Client: The target is a metal-binding protein from Thermoprotei.

Target sequence: MQKWVQKMVRSARQYYKLCPYFDKKTLQCFLKLGGKCDRDGRFDTCHVFVEFLQSKYVEYKSKKRVLPMDFLDVTV

Starting nanobody binder: QLQLVESGGGLVQAGGSLRLSCTASGSPFMMGWFRQGPGKEREFVAYIRVRSGTTYYADSVKGRFTISRDNAKNTLYLQMNSLKSEDTAVYYCAALTLDNVRKKVWGKGTRVTVSS

Predicted starting complex, target first:
Amino acid sequence: MQKWVQKMVRSARQYYKLCPYFDKKTLQCFLKLGGKCDRDGRFDTCHVFVEFLQSKYVEYKSKKRVLPMDFLDVTV
Amino acid sequence: QLQLVESGGGLVQAGGSLRLSCTASGSPFMMGWFRQGPGKEREFVAYIRVRSGTTYYADSVKGRFTISRDNAKNTLYLQMNSLKSEDTAVYYCAALTLDNVRKKVWGKGTRVTVSS
């Protein structure tokens, strides 16, 4: 797992008990086109959440953008 | 700006096969298919994660439909086998981009009619 991705997982855990992309009402995951979360909102070892962060890492590097140091700056 | 263009819809007899295509004009994070039958709400059919190739299917299509993607052509496919009349619907390509994972991007749809 990429070092920056590990940092972002740890950073996200400081802000969220449940995955920020988990919808408690529908039990759906935004990162799965609305498919159901199969981890009951746990995200620290979630393959879907980690793959999303890895995709963001590649995007930042390909666009020559500075990597955020805090998960809250990764969104949008 | 990501755009999605579906094709491959048509009229097919029950038990037949049809392949749908969806070409993307950008870099989606994931792609999938939804469908809307007459008088019904739009429902999930299948998705694929672009990076890993991981797939998921609705129970109603498992074993009959196969989602796949040609990365070089930036094109998503849905192979539909053993078609039934209840598969009659407008099929929509959908995608997520890393710019806003909370908002799906939709294609215009392609119509599939399964006659008995």
């Amino acid at each position: 797992m990429q070092k920056w991705v590990q940092k972002m997982v740890r950073s996200a855990r400081q802000y969220y008990k449940l995955c920020p992309y988990f919808d408690k009402k529908t039990l759906q995951c935004f990162l799965k086109l609305g498919g159901k979360c199969d981890r009951d909102g746990r995200f620290d070892t979630c393959h879907v959440f980690v793959e999303f962060l890895q995709s963001k890492y590649v995007e930042y590097k390909s666009k020559k953008r500075v990597l955020p140091m805090d998960f809250l700056d990764v969104t949008v | 700006q990501l755009q999605l263009v579906e094709s491959g819809g048509g009229l097919v007899q029950a038990g037949g096969s049809l392949r749908l295509s969806c070409t993307a004009s950008g870099s989606p994070f994931m792609m999938g298919w939804f469908r809307q039958g007459p008088g019904k709400e739009r429902e999930f059919v299948a998705y694929i994660r672009v990076r890993s190739g991981t797939t998921y299917y609705a129970d109603s299509v498992k074993g009959r439909f196969t989602i796949s993607r040609d990365n070089a052509k930036n094109t998503l496919y849905l192979q539909m086998n053993s078609l039934k009349s209840e598969d009659t619907a407008v099929y929509y390509c959908a995608a997520l981009t890393l710019d806003n994972v909370r908002k799906k991007v939709w294609g215009k749809g392609t119509r599939v009619t399964v006659s008995s």

Consultant: Every structure and outcome here is a computed prediction, not a laboratory measurement.

Client: What is your verdict on the binder mutation p.Leu96Tyr: a help, a hindrance, or neither?

Consultant: A large predicted hindrance. Leu96 rests against target Leu31 and Leu33, while the tyrosine variant has no reliable bound arrangement. Perhaps the ring is too bulky for that hydrophobic patch. The starting design remains the running best.

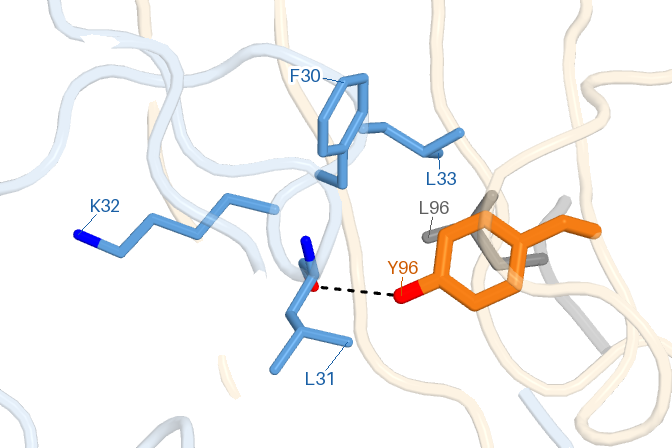
The p.Leu96Tyr site, with the old side chain gray, the new one orange, and target Phe30, Leu31, Lys32 and Leu33 blue. These views use one predicted model apiece and draw its polar contacts as dashes; the text follows the consensus of the predictions, so the two can differ.

Client: Is the p.Val101Pro variant a weaker or stronger partner for the target?

Consultant: Stronger, the prediction suggests. Like valine, proline lies against target Tyr21, Leu31 and Phe52. The contacts don't explain the gain, though proline may stiffen the binder's loop in a useful shape. This becomes the running best.

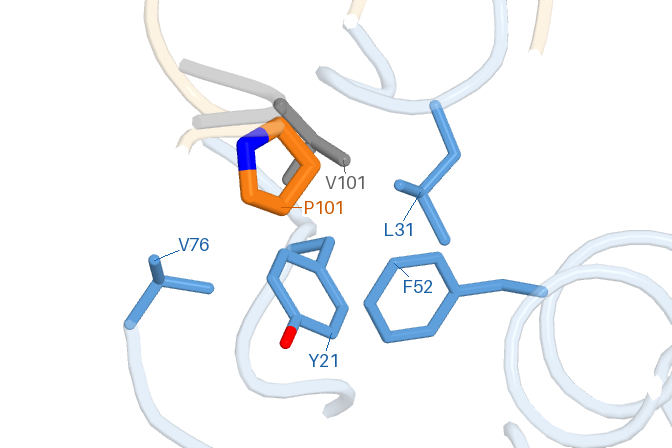
The p.Val101Pro site with target Tyr21, Leu31, Phe52 and Val76.

Client: In what direction, if any, would p.Arg51Tyr with p.Pro101Trp move binding?

Consultant: Sharply downward, as modelled. Beforehand, binder Arg51 only grazes the target and Pro101 meets its hydrophobic patch; afterwards, no convincing complex emerges. Tryptophan may crowd that patch, but either mutation could be responsible.

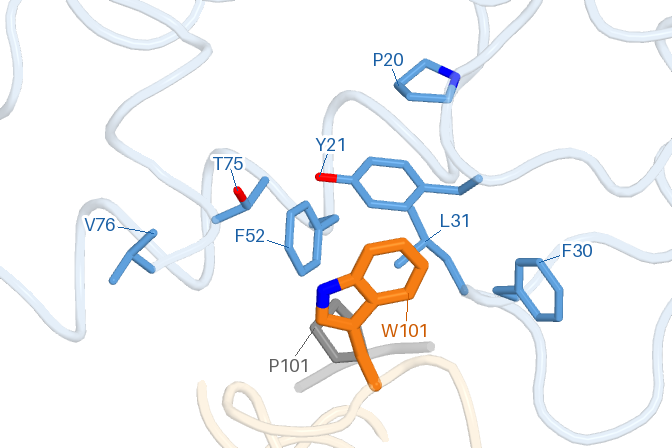
The p.Pro101Trp site with target Tyr21, Phe30, Leu31 and Phe52.

Client: Is complex formation favoured or disfavoured by p.Arg102Tyr?

Consultant: Strongly disfavoured, by prediction. Arg102 hydrogen-bonds to the backbone of target Pro20 and lies against Tyr21 and Phe30. The variant cannot be placed with confidence. Tyrosine probably cannot reproduce arginine's flexible reach to that backbone.

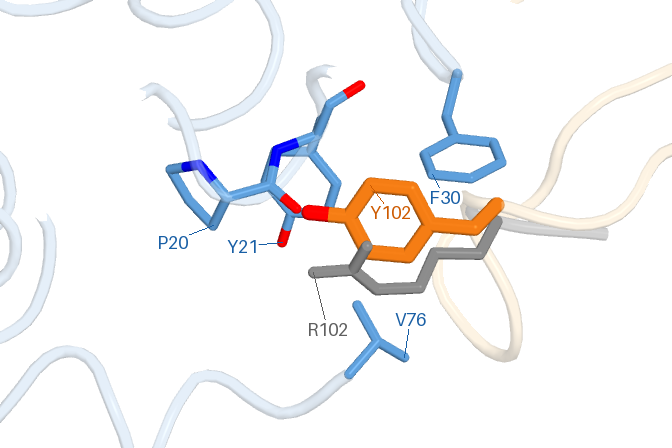
The p.Arg102Tyr variant laid onto the earlier design's pose, with target Pro20, Tyr21 and Phe30.

Client: Would p.Tyr47Ile with p.Ser52Asn help or hinder?

Consultant: Neither, really, in the prediction. Ile47 keeps the contact with target Lys32 and adds Leu33, while Asn52 loses serine's hydrogen bonds to target Glu51. The salt bridge to Glu51 passes from binder Arg49 to Arg51. Gains and losses may cancel, and neither mutation is kept.

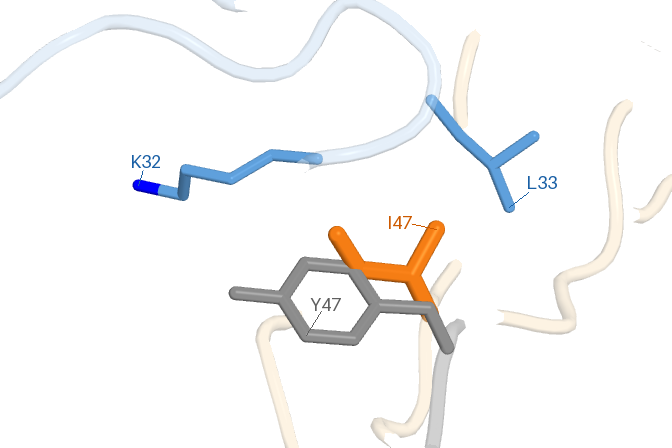
The p.Tyr47Ile site with target Lys32 and Leu33.

Client: Does p.Lys104His make a weaker or stronger partner?

Consultant: Much weaker, as computed. Lysine touches target Leu33; histidine keeps that contact, adds Phe30 and hydrogen-bonds to its backbone. Those added contacts leave the drop unexplained.

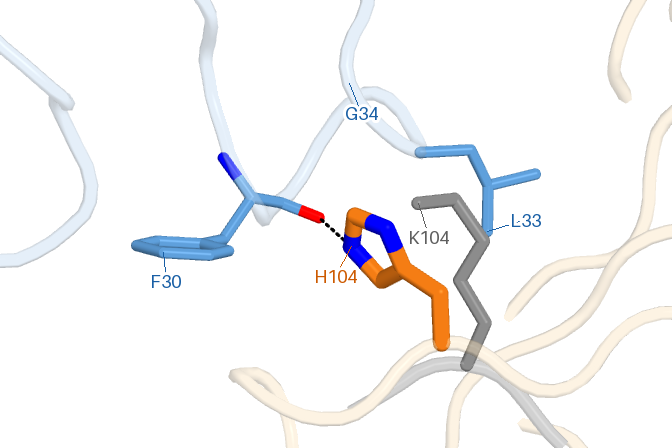
The p.Lys104His site with target Phe30, Leu33 and Gly34.

Client: Which way, if any, would p.Phe29Trp move binding?

Consultant: Predicted binding stays put. Both rings sit against target Leu31, Phe52 and Ser55. Tryptophan adds a hydrogen bond to Ser55, perhaps offset by binder Leu98 losing its backbone hydrogen bond to target Lys56. Phe29 stays.

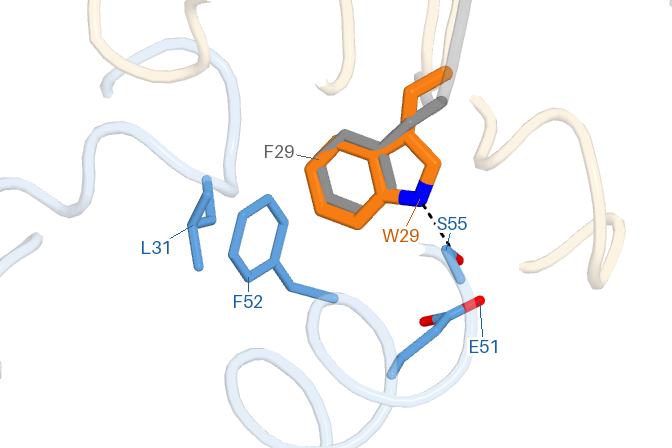
The p.Phe29Trp site with target Leu31, Glu51, Phe52 and Ser55.

Client: Is the complex favoured or disfavoured by p.Arg49Lys with p.Leu96His?

Consultant: Heavily disfavoured, as modelled. Arg49 forms a salt bridge with target Glu51, and Leu96 covers target Leu31 and Leu33; the variant finds no dependable fit. Losing Leu96 may again matter, but this pair doesn't isolate it.

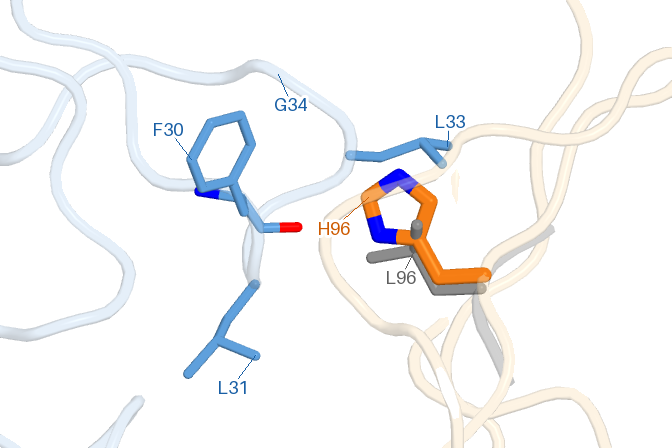
The p.Leu96His site with target Phe30, Leu31, Leu33 and Gly34.

Client: Your verdict on p.Asp99Trp?

Consultant: A predicted hindrance. Asp99 forms a salt bridge with target Lys56, despite sitting near the like-charged Glu59. Tryptophan merely brushes target Glu59 and Thr75, and binder Ser52 loses its backbone hydrogen bond to target Glu51. A useful charge pair seems to be traded for little.

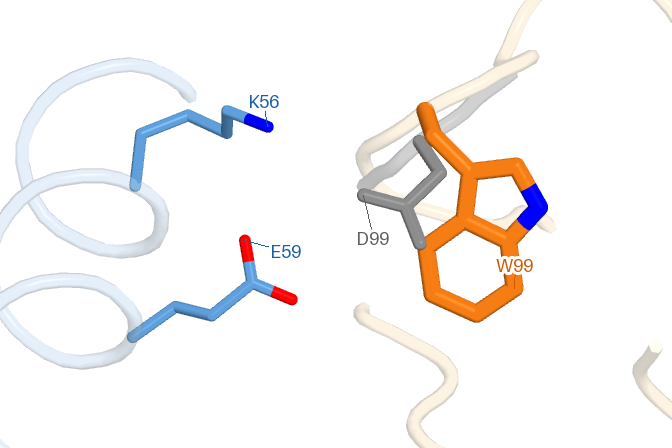
The p.Asp99Trp site with target Lys56 and Glu59.

Client: Is the p.Ser52Arg variant weaker or stronger?

Consultant: Weaker, by prediction. Serine's hydrogen bonds to target Glu51 give way to packing and a salt bridge, and binder Met30 loses touch with target Lys32. A small hydrogen-bonding residue apparently suits this spot better than a long charged one.

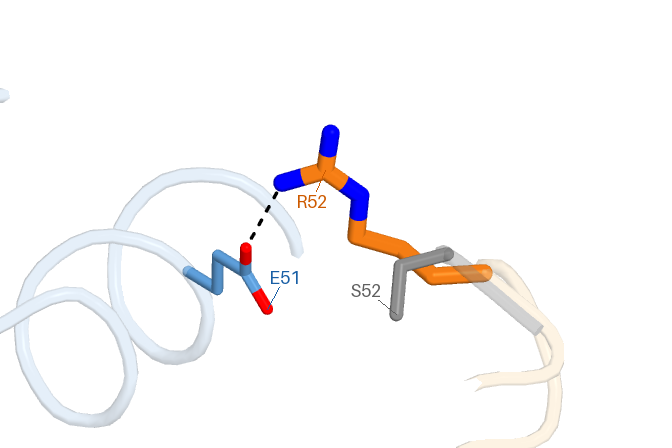
The p.Ser52Arg site with target Glu51.

Client: In what direction would p.Arg49Phe move binding?

Consultant: Steeply upward, as computed. Phenylalanine gives up the salt bridge to target Glu51 but still lies against that residue and reaches Val48. Binder Arg51 takes over the bridge and settles against target Gln54 and Val58. The likely benefit is added hydrophobic contact with charge pairing preserved. This is the new running best.

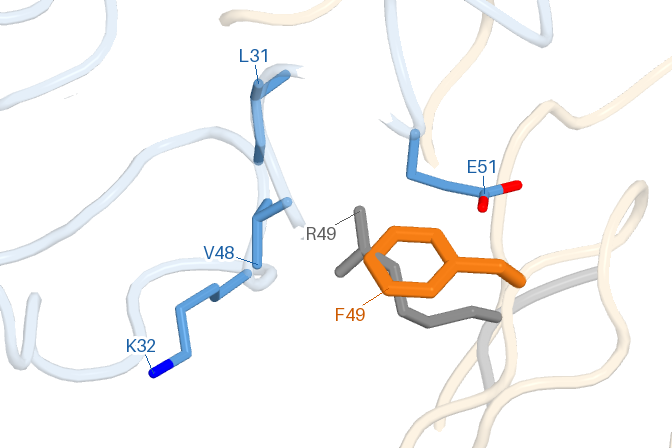
The p.Arg49Phe site with target Leu31, Lys32, Val48 and Glu51.

Client: Is complex formation favoured or disfavoured by p.Arg51Asp?

Consultant: Disfavoured, in the prediction. Arg51 pairs with target Glu51, hydrogen-bonds to Gln54 and touches Val58. Aspartate instead hydrogen-bonds to target Ser55, and binder Thr54 to target Glu51, which probably cannot replace the lost bridge and packing.

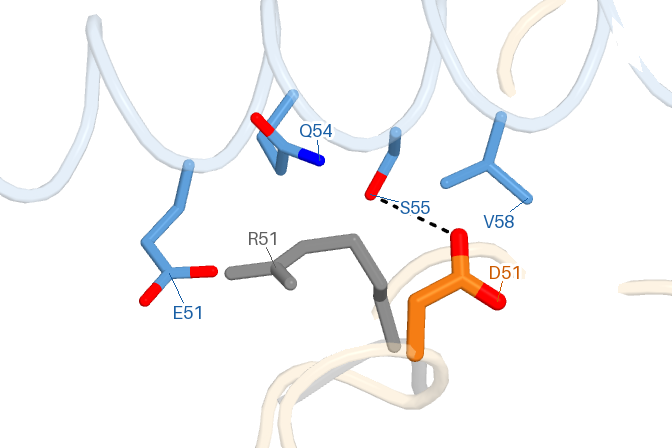
The p.Arg51Asp site with target Glu51, Gln54, Ser55 and Val58.

Client: And p.Arg51Lys: help, hindrance, or neither?

Consultant: A major predicted hindrance. Of arginine's contacts, lysine keeps only target Val58. Positive charge alone seems insufficient; arginine's broad guanidinium group may be what engages Glu51 and Gln54 together.

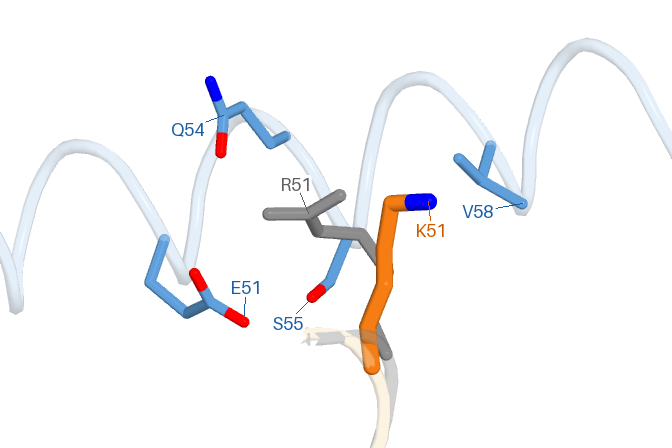
The p.Arg51Lys site with target Glu51, Gln54, Ser55 and Val58.

Client: Does p.Pro28Thr with p.Met30Ile give a weaker or stronger partner?

Consultant: Stronger, as modelled. Binder position 28 has no lasting target contact either way, and Ile30 touches target Lys32 and Leu33 as methionine does. Binder Arg51 and Ala94 lose their packing against target Val58 and Leu33, respectively. The contacts don't explain the gain, and neither mutation can take sole credit. Both join the running best.

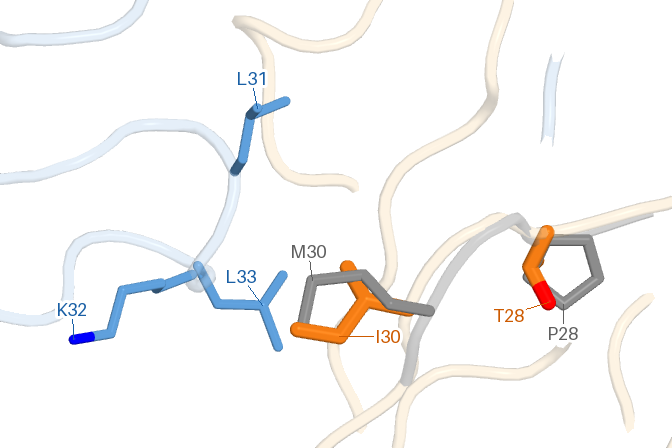
The p.Met30Ile and p.Pro28Thr sites with target Leu31, Lys32 and Leu33.

Client: Which way would p.Tyr47Leu move binding?

Consultant: Downward, by prediction. Both side chains touch target Lys32, so the contacts offer no clear reason.

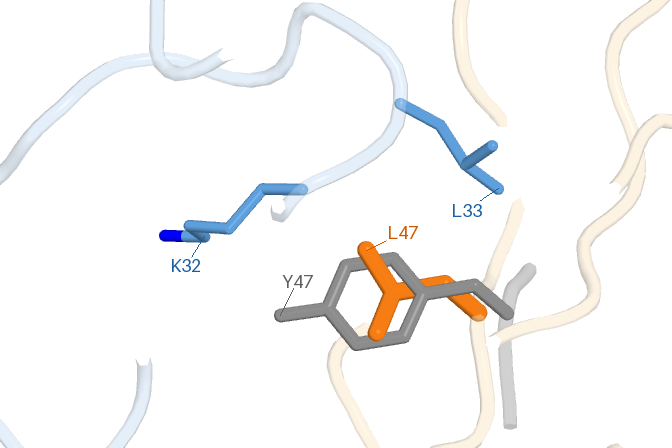
The p.Tyr47Leu site with target Lys32 and Leu33.

Client: Does p.Ala94Trp favour or disfavour the complex?

Consultant: It is predicted to disfavour it strongly. Alanine skims target Leu33, whereas tryptophan presses against it and binder Phe34 loses that contact. The bulk may shift the interface unhelpfully, despite a new hydrogen bond from binder Tyr56 to target His47 and contact between binder Pro101 and target Val76.

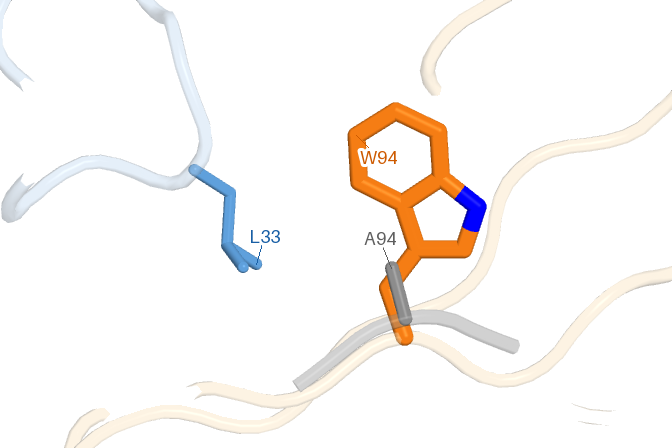
The p.Ala94Trp site with target Leu33.

Client: What is your verdict on p.Phe49Thr with p.Leu98Trp?

Consultant: A large hindrance, as computed. Thr49 hydrogen-bonds to target Glu51 but loses Val48. Trp98 gains a hydrogen bond to target Glu59 but leaves Phe52 and Ser55. Binder Arg51 also loses its salt bridge. The new bonds seem poor compensation, though the blame cannot be assigned to one mutation.

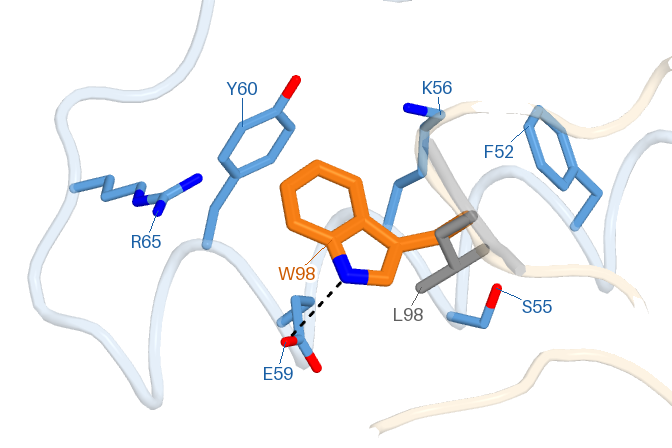
The p.Leu98Trp site with target Phe52, Ser55, Lys56 and Glu59.

Client: Is the p.Phe29Met variant a weaker or stronger partner?

Consultant: Far weaker, the prediction suggests. Methionine keeps target Leu31, Glu51 and Phe52 but loses Ser55, and binder Leu96 comes away from target Leu33. Since tryptophan is tolerated here, an aromatic ring probably matters.

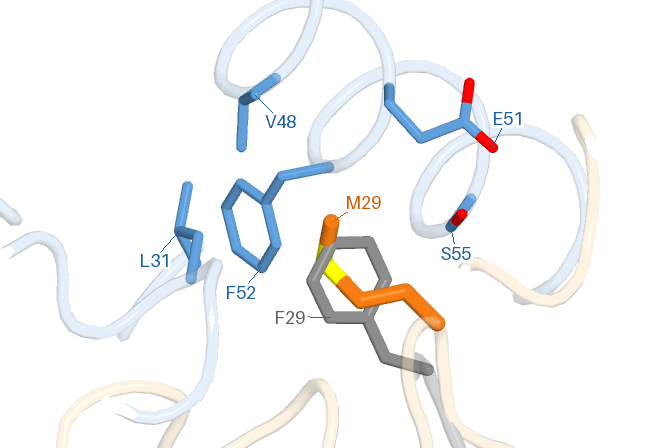
The p.Phe29Met site with target Leu31, Glu51, Phe52 and Ser55.

Client: Which design is best overall?

Consultant: The one carrying p.Pro28Thr, p.Met30Ile, p.Arg49Phe and p.Val101Pro. It is predicted to bind far better than the start, with a confidently modelled interface.

Final sequence: QLQLVESGGGLVQAGGSLRLSCTASGSTFIMGWFRQGPGKEREFVAYIFVRSGTTYYADSVKGRFTISRDNAKNTLYLQMNSLKSEDTAVYYCAALTLDNPRKKVWGKGTRVTVSS

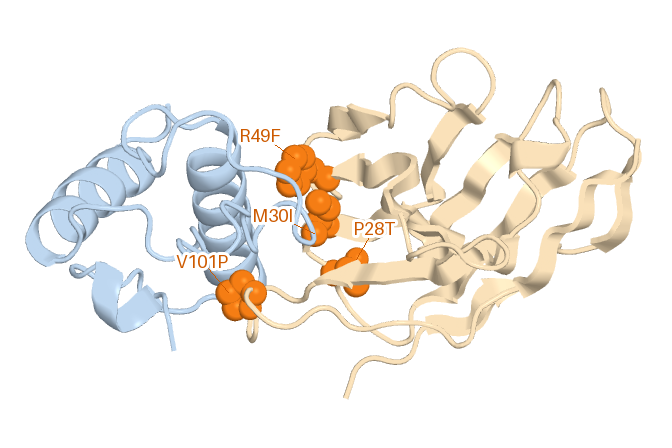
The final complex, with the target pale blue, the binder pale orange, and side chains that differ from the start as orange spheres.

Client: What does this target want from a binder?

Consultant: The predictions favour well-fitted hydrophobic side chains over target Tyr21, Leu31, Leu33 and Phe52. On the binder, that means an aromatic at 29, leucines at 96 and 98, proline at 101, and Ile30 accompanied by Thr28. Binder Phe49 extends this packing to target Val48.

They also favour specific polar partners: binder Arg51 and Ser52 for target Glu51, binder Asp99 for target Lys56, and binder Arg102 for the backbone of target Pro20. Binder Tyr47 and Lys104 are worth keeping, for less clear reasons.

They argue against large aromatics at binder positions 94, 96, 99 and 102, against treating lysine as equivalent to Arg51, and against assuming that an added hydrogen bond or salt bridge improves a design.